The starting design is an 89-residue minibinder modelled against a YbjN domain-containing protein from an unclassified Nostoc. Its strands lie across the target's strands, and its tail extends the interface. All structures and binding effects here come from computer prediction, not from laboratory testing.

Target: MSRQSFDILSNFFKEENWEYLRQDNEPILHMGFEGKNGRWSCYAKVRELEQQCAFYSICPITVPNNRYLAMAEFLTRANYSLIVGNFEMNMDDGKIYYKTSLDFEGDRLSLMLIKQLVYSNVEIMDRYLPGIEVVASSEILPREAIAKVEAVA

Starting binder: GIKYKVSQKGKALKVHVKADELVLMVEITKKGVFMSAVTSLDKEEAKELLEEILEELEEIVEEYNEENGEDFELDVDLDDMLKAVAKER

The binder's Lys14, Lys18 and Glu27 form salt bridges, while His16, Val23, Met25, Phe34 and Val38 supply packing. Its terminal Arg89 lies among target tyrosines. Each round changes several binder residues and is compared with the reference, the best design so far.

Problem 1. What happens on changing lysine 14 to tyrosine, histidine 16 to isoleucine and arginine 89 to tyrosine?

Solution. The variant is predicted to bind far worse, and has no reliable pose. In the reference, Lys14 pairs with target Glu19 and His16 rests on target Leu21. Arg89 packs against the target's Tyr43, Tyr56 and Tyr97 and pairs with its Glu88. Tyrosine can replace neither positive charge, but the changes cannot be judged separately.

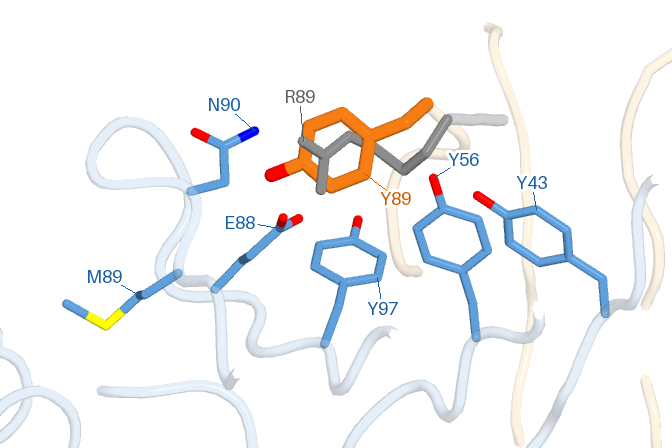
Arginine 89 to tyrosine near target Tyr43, Tyr56, Glu88 and Tyr97, with the old side chain gray, the new one orange and target residues blue. Each close-up shows one of several predicted models, with close polar atoms joined by dashes; the text follows the consensus of the predictions, so the two can differ.

Problem 2. How does the binder fare with alanine 86 to proline and glutamate 88 to serine?

Solution. By the model, it is much less likely to bind. These tail residues originally touch the target, Ala86 at Ile58 and Tyr97, and Glu88 at Ile28. The new contacts are uncertain, but proline restricts the backbone and serine has less reach, so either could unseat the tail.

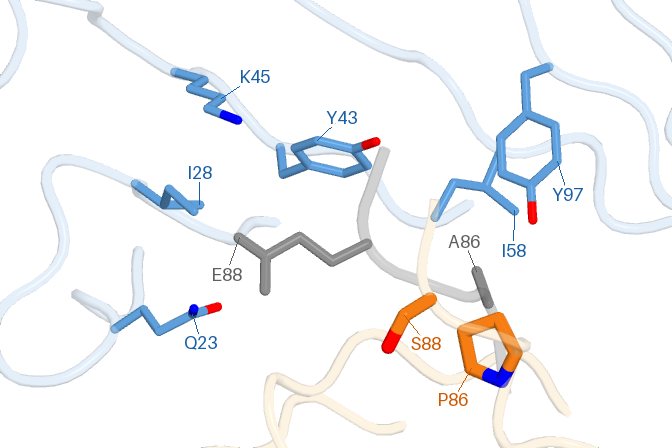
Alanine 86 to proline and glutamate 88 to serine, near target Ile28, Ile58 and Tyr97.

Problem 3. What follows from leucine 24 to aspartate and glutamate 88 to lysine?

Solution. The pair is predicted to destabilize the complex, and the binder's placement becomes uncertain. Its Leu24 only grazes target Leu21, so aspartate may instead disturb the binder's own strand. Lysine also reverses the charge of a tail residue that rests on target Ile28.

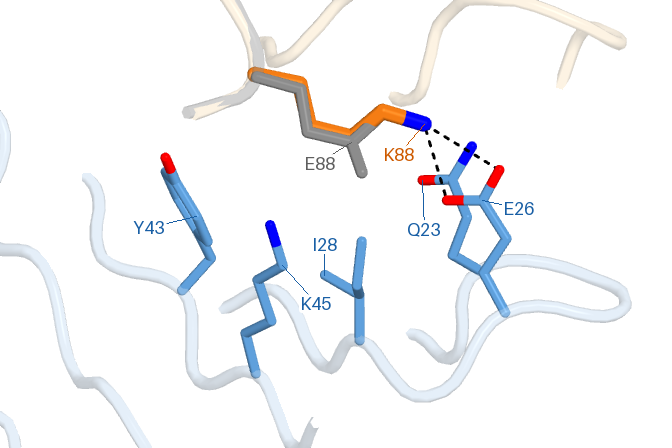
Glutamate 88 to lysine, near target Glu26, Ile28 and Lys45.

Problem 4. What is the effect of glutamate 27 to lysine and glutamate 88 to arginine?

Solution. Predicted binding is far worse, with no dependable arrangement to inspect. The binder's Glu27 forms a salt bridge with target Arg39, which lysine would probably repel. The second charge reversal, beside target Ile28, may contribute.

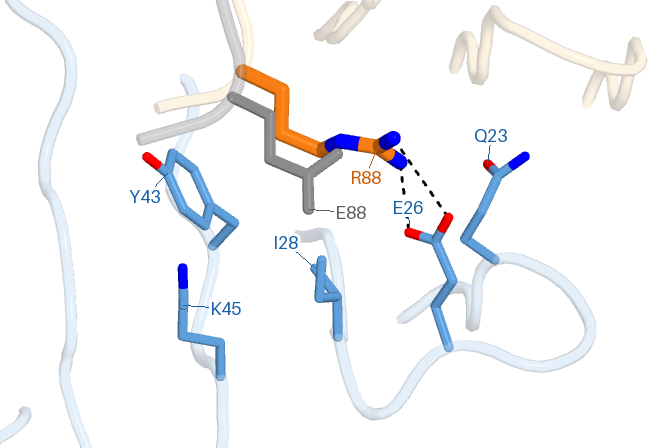
Glutamate 88 to arginine, near target Glu26, Ile28 and Lys45.

Problem 5. How does the complex respond to serine 36 to arginine and arginine 89 to methionine?

Solution. The model predicts strong destabilization and cannot place the binder confidently. Its small Ser36 hydrogen-bonds to target Ser41, where arginine may be too bulky. Methionine could pack on tyrosines but cannot pair with target Glu88.

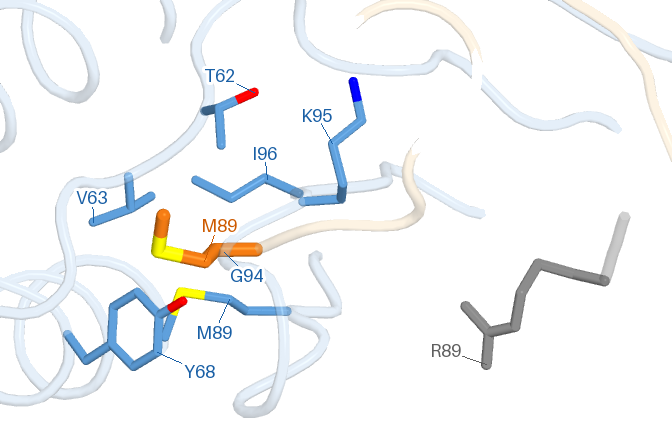
Arginine 89 to methionine, with the variant laid onto the earlier design's pose, near target Thr62, Met89 and Lys95.

Problem 6. What comes of valine 23 to leucine, methionine 25 to leucine and lysine 83 to tryptophan?

Solution. Binding becomes much less likely, by the model. In the reference, Val23 packs on target Leu21, Gln23 and His30, Met25 on target Leu21 and Met31, and the Lys83 backbone bonds to target Lys95. The leucines preserve hydrophobic character, whereas tryptophan puts a large ring on the binder's second helix. Without a trustworthy pose, the cause stays open.

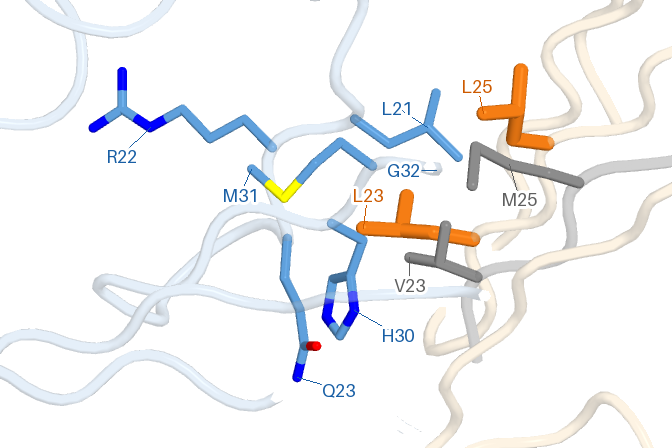
Valine 23 to leucine and methionine 25 to leucine, near target Leu21, His30 and Met31.

Problem 7. What happens with valine 23 to methionine and phenylalanine 34 to tyrosine?

Solution. Predicted binding is about the same, so the reference stays. Met23 keeps the packing on target Leu21 and His30 but loses Gln23. Where Phe34 rests on target Arg39 and Trp40, Tyr34 only brushes Arg39. Elsewhere, the binder's Lys5 replaces Lys14 as partner to target Glu19, Met25 loses its packing, and Val38 reaches target Ile58. Gains and losses seem to cancel.

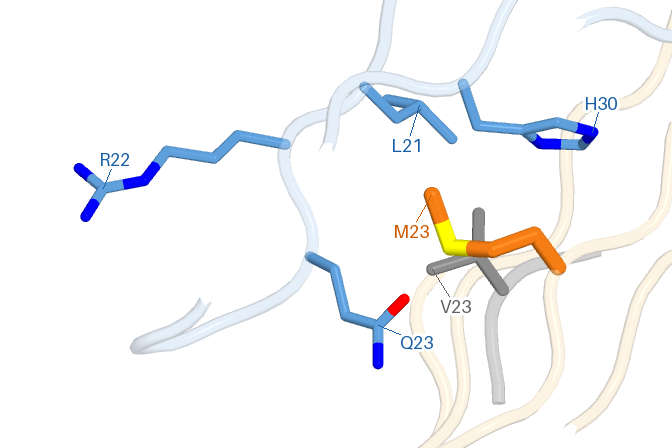
Valine 23 to methionine, near target Leu21, Gln23 and His30.

Problem 8. What do glutamate 27 to glutamine and lysine 83 to threonine do?

Solution. They are predicted to destabilize the complex greatly, leaving no clear pose. Glutamine has glutamate's shape but lacks the charge that attracts target Arg39. Threonine could still make the backbone bond to target Lys95, although its branched side chain suits a helix less well.

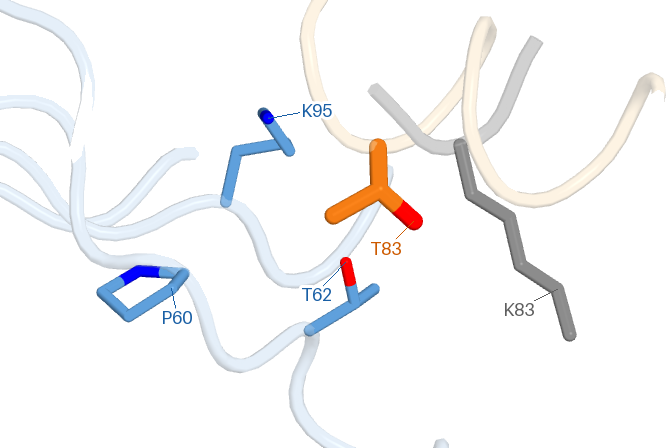
Lysine 83 to threonine, near target Pro60, Thr62 and Lys95.

Problem 9. What results from valine 38 to glutamate and arginine 89 to glutamate?

Solution. The model expects far worse binding and finds no convincing placement. The binder's Val38 packs against target His30 and Tyr43, where a charge may be costly to bury. Glu89 would face the like charge of target Glu88, replacing attraction with probable repulsion.

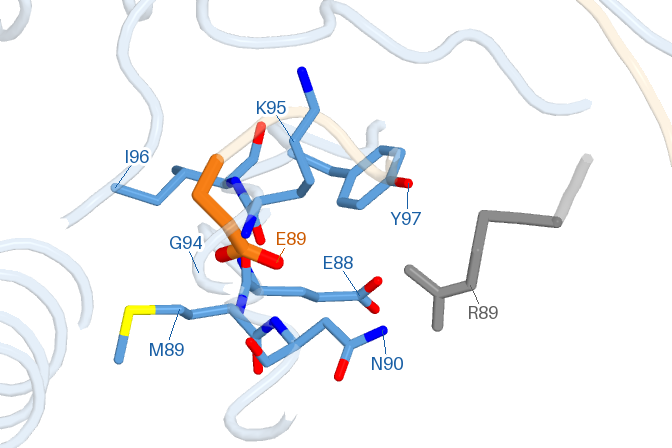
Arginine 89 to glutamate, with the variant laid onto the earlier design's pose, near target Glu88, Lys95 and Tyr97.

Problem 10. How do phenylalanine 34 to methionine, serine 36 to aspartate and glutamate 88 to lysine play out?

Solution. This binder is much less likely to bind, by the model, and its contacts cannot be trusted. The changes remove the ring lying on target Arg39 and Trp40, put a charge opposite target Ser41, and reverse the charge beside target Ile28. Any of these could matter.

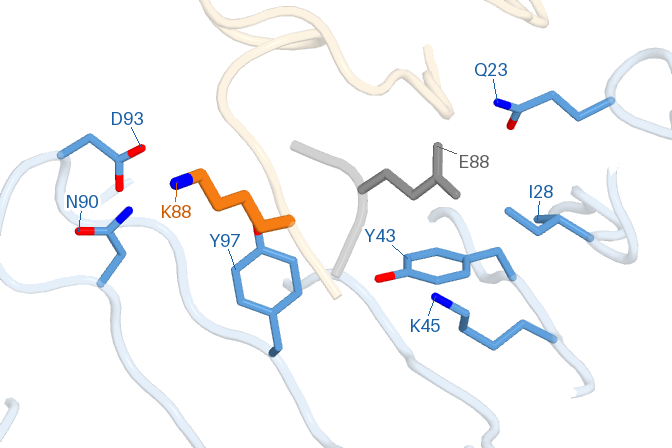
Glutamate 88 to lysine, with the variant laid onto the earlier design's pose, near target Ile28, Tyr43 and Lys45.

Problem 11. What follows from serine 7 to threonine, histidine 16 to phenylalanine and alanine 84 to serine?

Solution. The variant is predicted to bind better and becomes the reference. Neither Ser7 nor Ala84 has a steady target contact, but Thr7 hydrogen-bonds to target Glu19 and Ser84 lightly touches target Lys95. Phe16 keeps histidine's contact with target Leu21 and adds Glu19, plausibly because its larger, nonpolar ring covers the strand better. Meanwhile, the binder's Val23 and Met25 leave target Leu21, and its Lys83 backbone bonds to target Thr62. No single change can claim the gain.

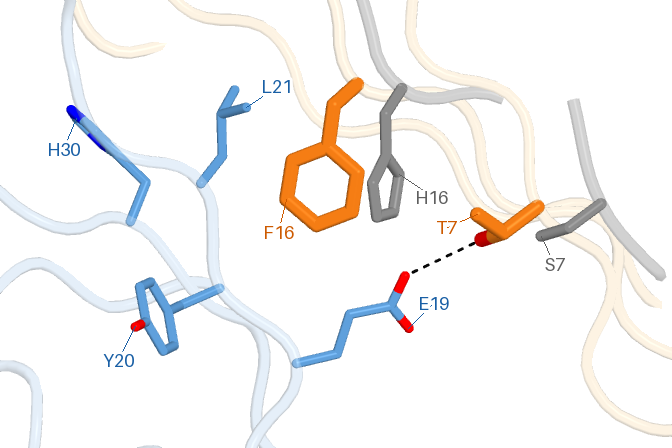
Histidine 16 to phenylalanine and serine 7 to threonine, near target Glu19, Tyr20 and Leu21.

Problem 12. What is the effect of phenylalanine 16 to methionine, phenylalanine 34 to alanine and valine 85 to proline?

Solution. Severe destabilization is predicted, with no settled pose. The binder gives up the ring over target Glu19 and Leu21 and the ring over target Arg39 and Trp40. Its Val85 scarcely touches target Lys95, but proline could bend the tail unfavorably.

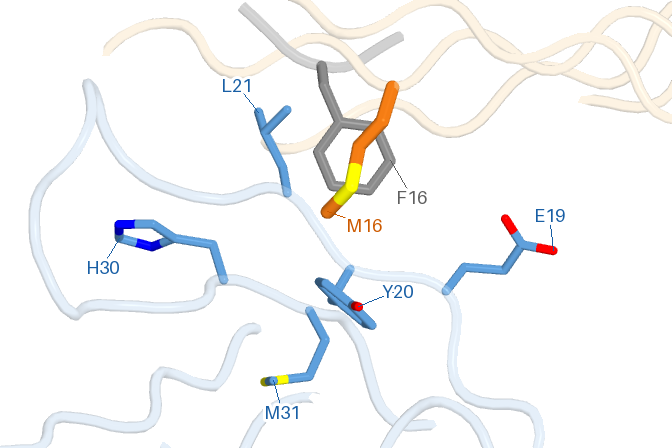
Phenylalanine 16 to methionine, near target Glu19, Leu21 and Met31.

Problem 13. How does the binder fare with phenylalanine 34 to methionine and arginine 89 to asparagine?

Solution. It is predicted to bind far worse, and its position is unresolved. Methionine offers no flat face to target Arg39 and Trp40. Short, neutral asparagine probably cannot reproduce arginine's packing on target Tyr56 and Tyr97, and cannot form its salt bridge with target Glu88.

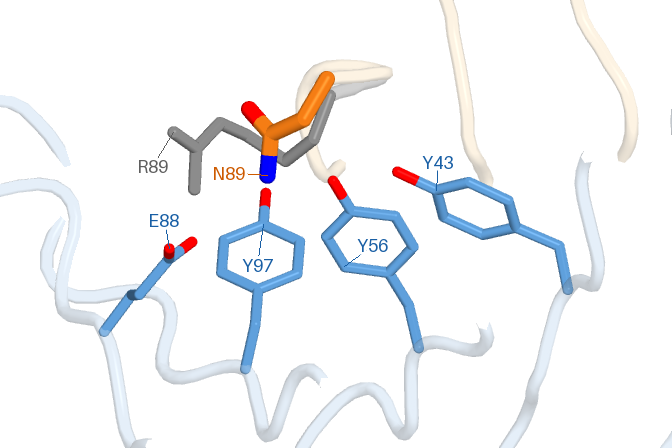
Arginine 89 to asparagine, near target Tyr43, Tyr56, Glu88 and Tyr97.

Problem 14. What comes of lysine 14 to leucine and methionine 25 to leucine?

Solution. The pair is predicted to stabilize the complex and is carried forward. Leu14 trades a salt bridge with target Glu19 for packing against it. Met25 packs on target Met31 and Ser41, whereas Leu25 only skims these and Gly32. The binder's Lys18 loses its hold on target Asp24, but its Lys5 bonds to the backbone of target Tyr20, and Phe16 packs on that residue too. A closer fit along this strand may outweigh the lost charge pairs. Leu25 also appears in round 6, so it is evidently not harmful in every setting.

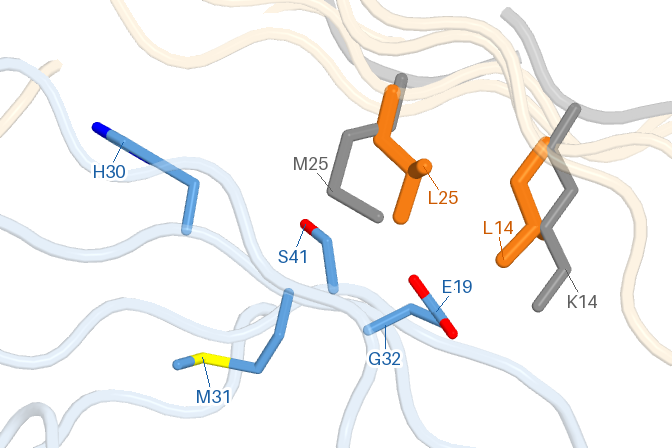
Methionine 25 to leucine and lysine 14 to leucine, near target Glu19, Met31 and Ser41.

Problem 15. What happens on changing tyrosine 4 to phenylalanine and methionine 81 to leucine?

Solution. The variant is more likely to bind, by the model, and becomes the reference. Neither position steadily touches the target before or after, so direct contacts do not explain the result. The binder's own packing may shift: its Ser84 takes over the backbone bond to target Lys95 from Lys83, and its Glu88 now packs on target Tyr43.

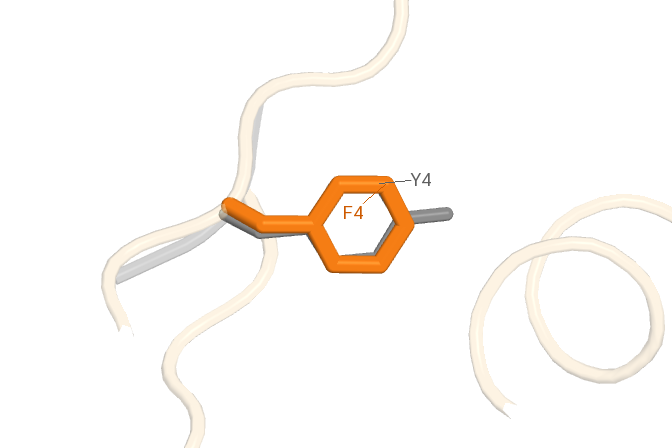
Tyrosine 4 to phenylalanine, with no target residue close enough to be drawn.

The best design combines the changes of rounds 11, 14 and 15. It is predicted to bind far better than the start, with a confidently modelled interface.

Final binder: GIKFKVTQKGKALLVFVKADELVLLVEITKKGVFMSAVTSLDKEEAKELLEEILEELEEIVEEYNEENGEDFELDVDLDDLLKSVAKER

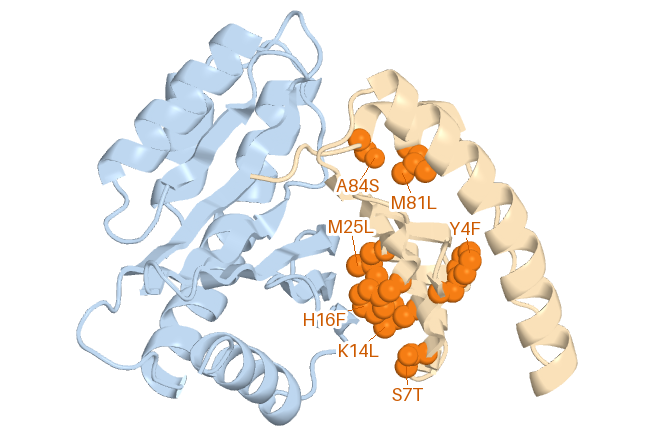
The whole final complex, with the target pale blue, the binder pale orange and side chains that differ from the start as orange spheres.

For this target, the predictions favor nonpolar cover along the Glu19 to Leu21 stretch, supplied by the binder's Leu14 and Phe16. In the binder's central strands, they favor an acid at 27 and an aromatic ring at 34 against target Arg39, a small hydrogen-bonding residue at 36 opposite target Ser41, and hydrophobic residues at 23 and 38 against target His30 and Tyr43.

In the tail, they favor a small Ala86 against target Ile58 and Tyr97, an acid at 88 to pair with target Lys45, and Arg89 to lie on target Tyr56 and Tyr97 while pairing with target Glu88. The modelled outcomes argue against tail prolines, charges at 36 or 38, and losing the ring at 34 or the charges at 27, 88 and 89. Because changes always come in groups, these preferences are inferences rather than isolated effects.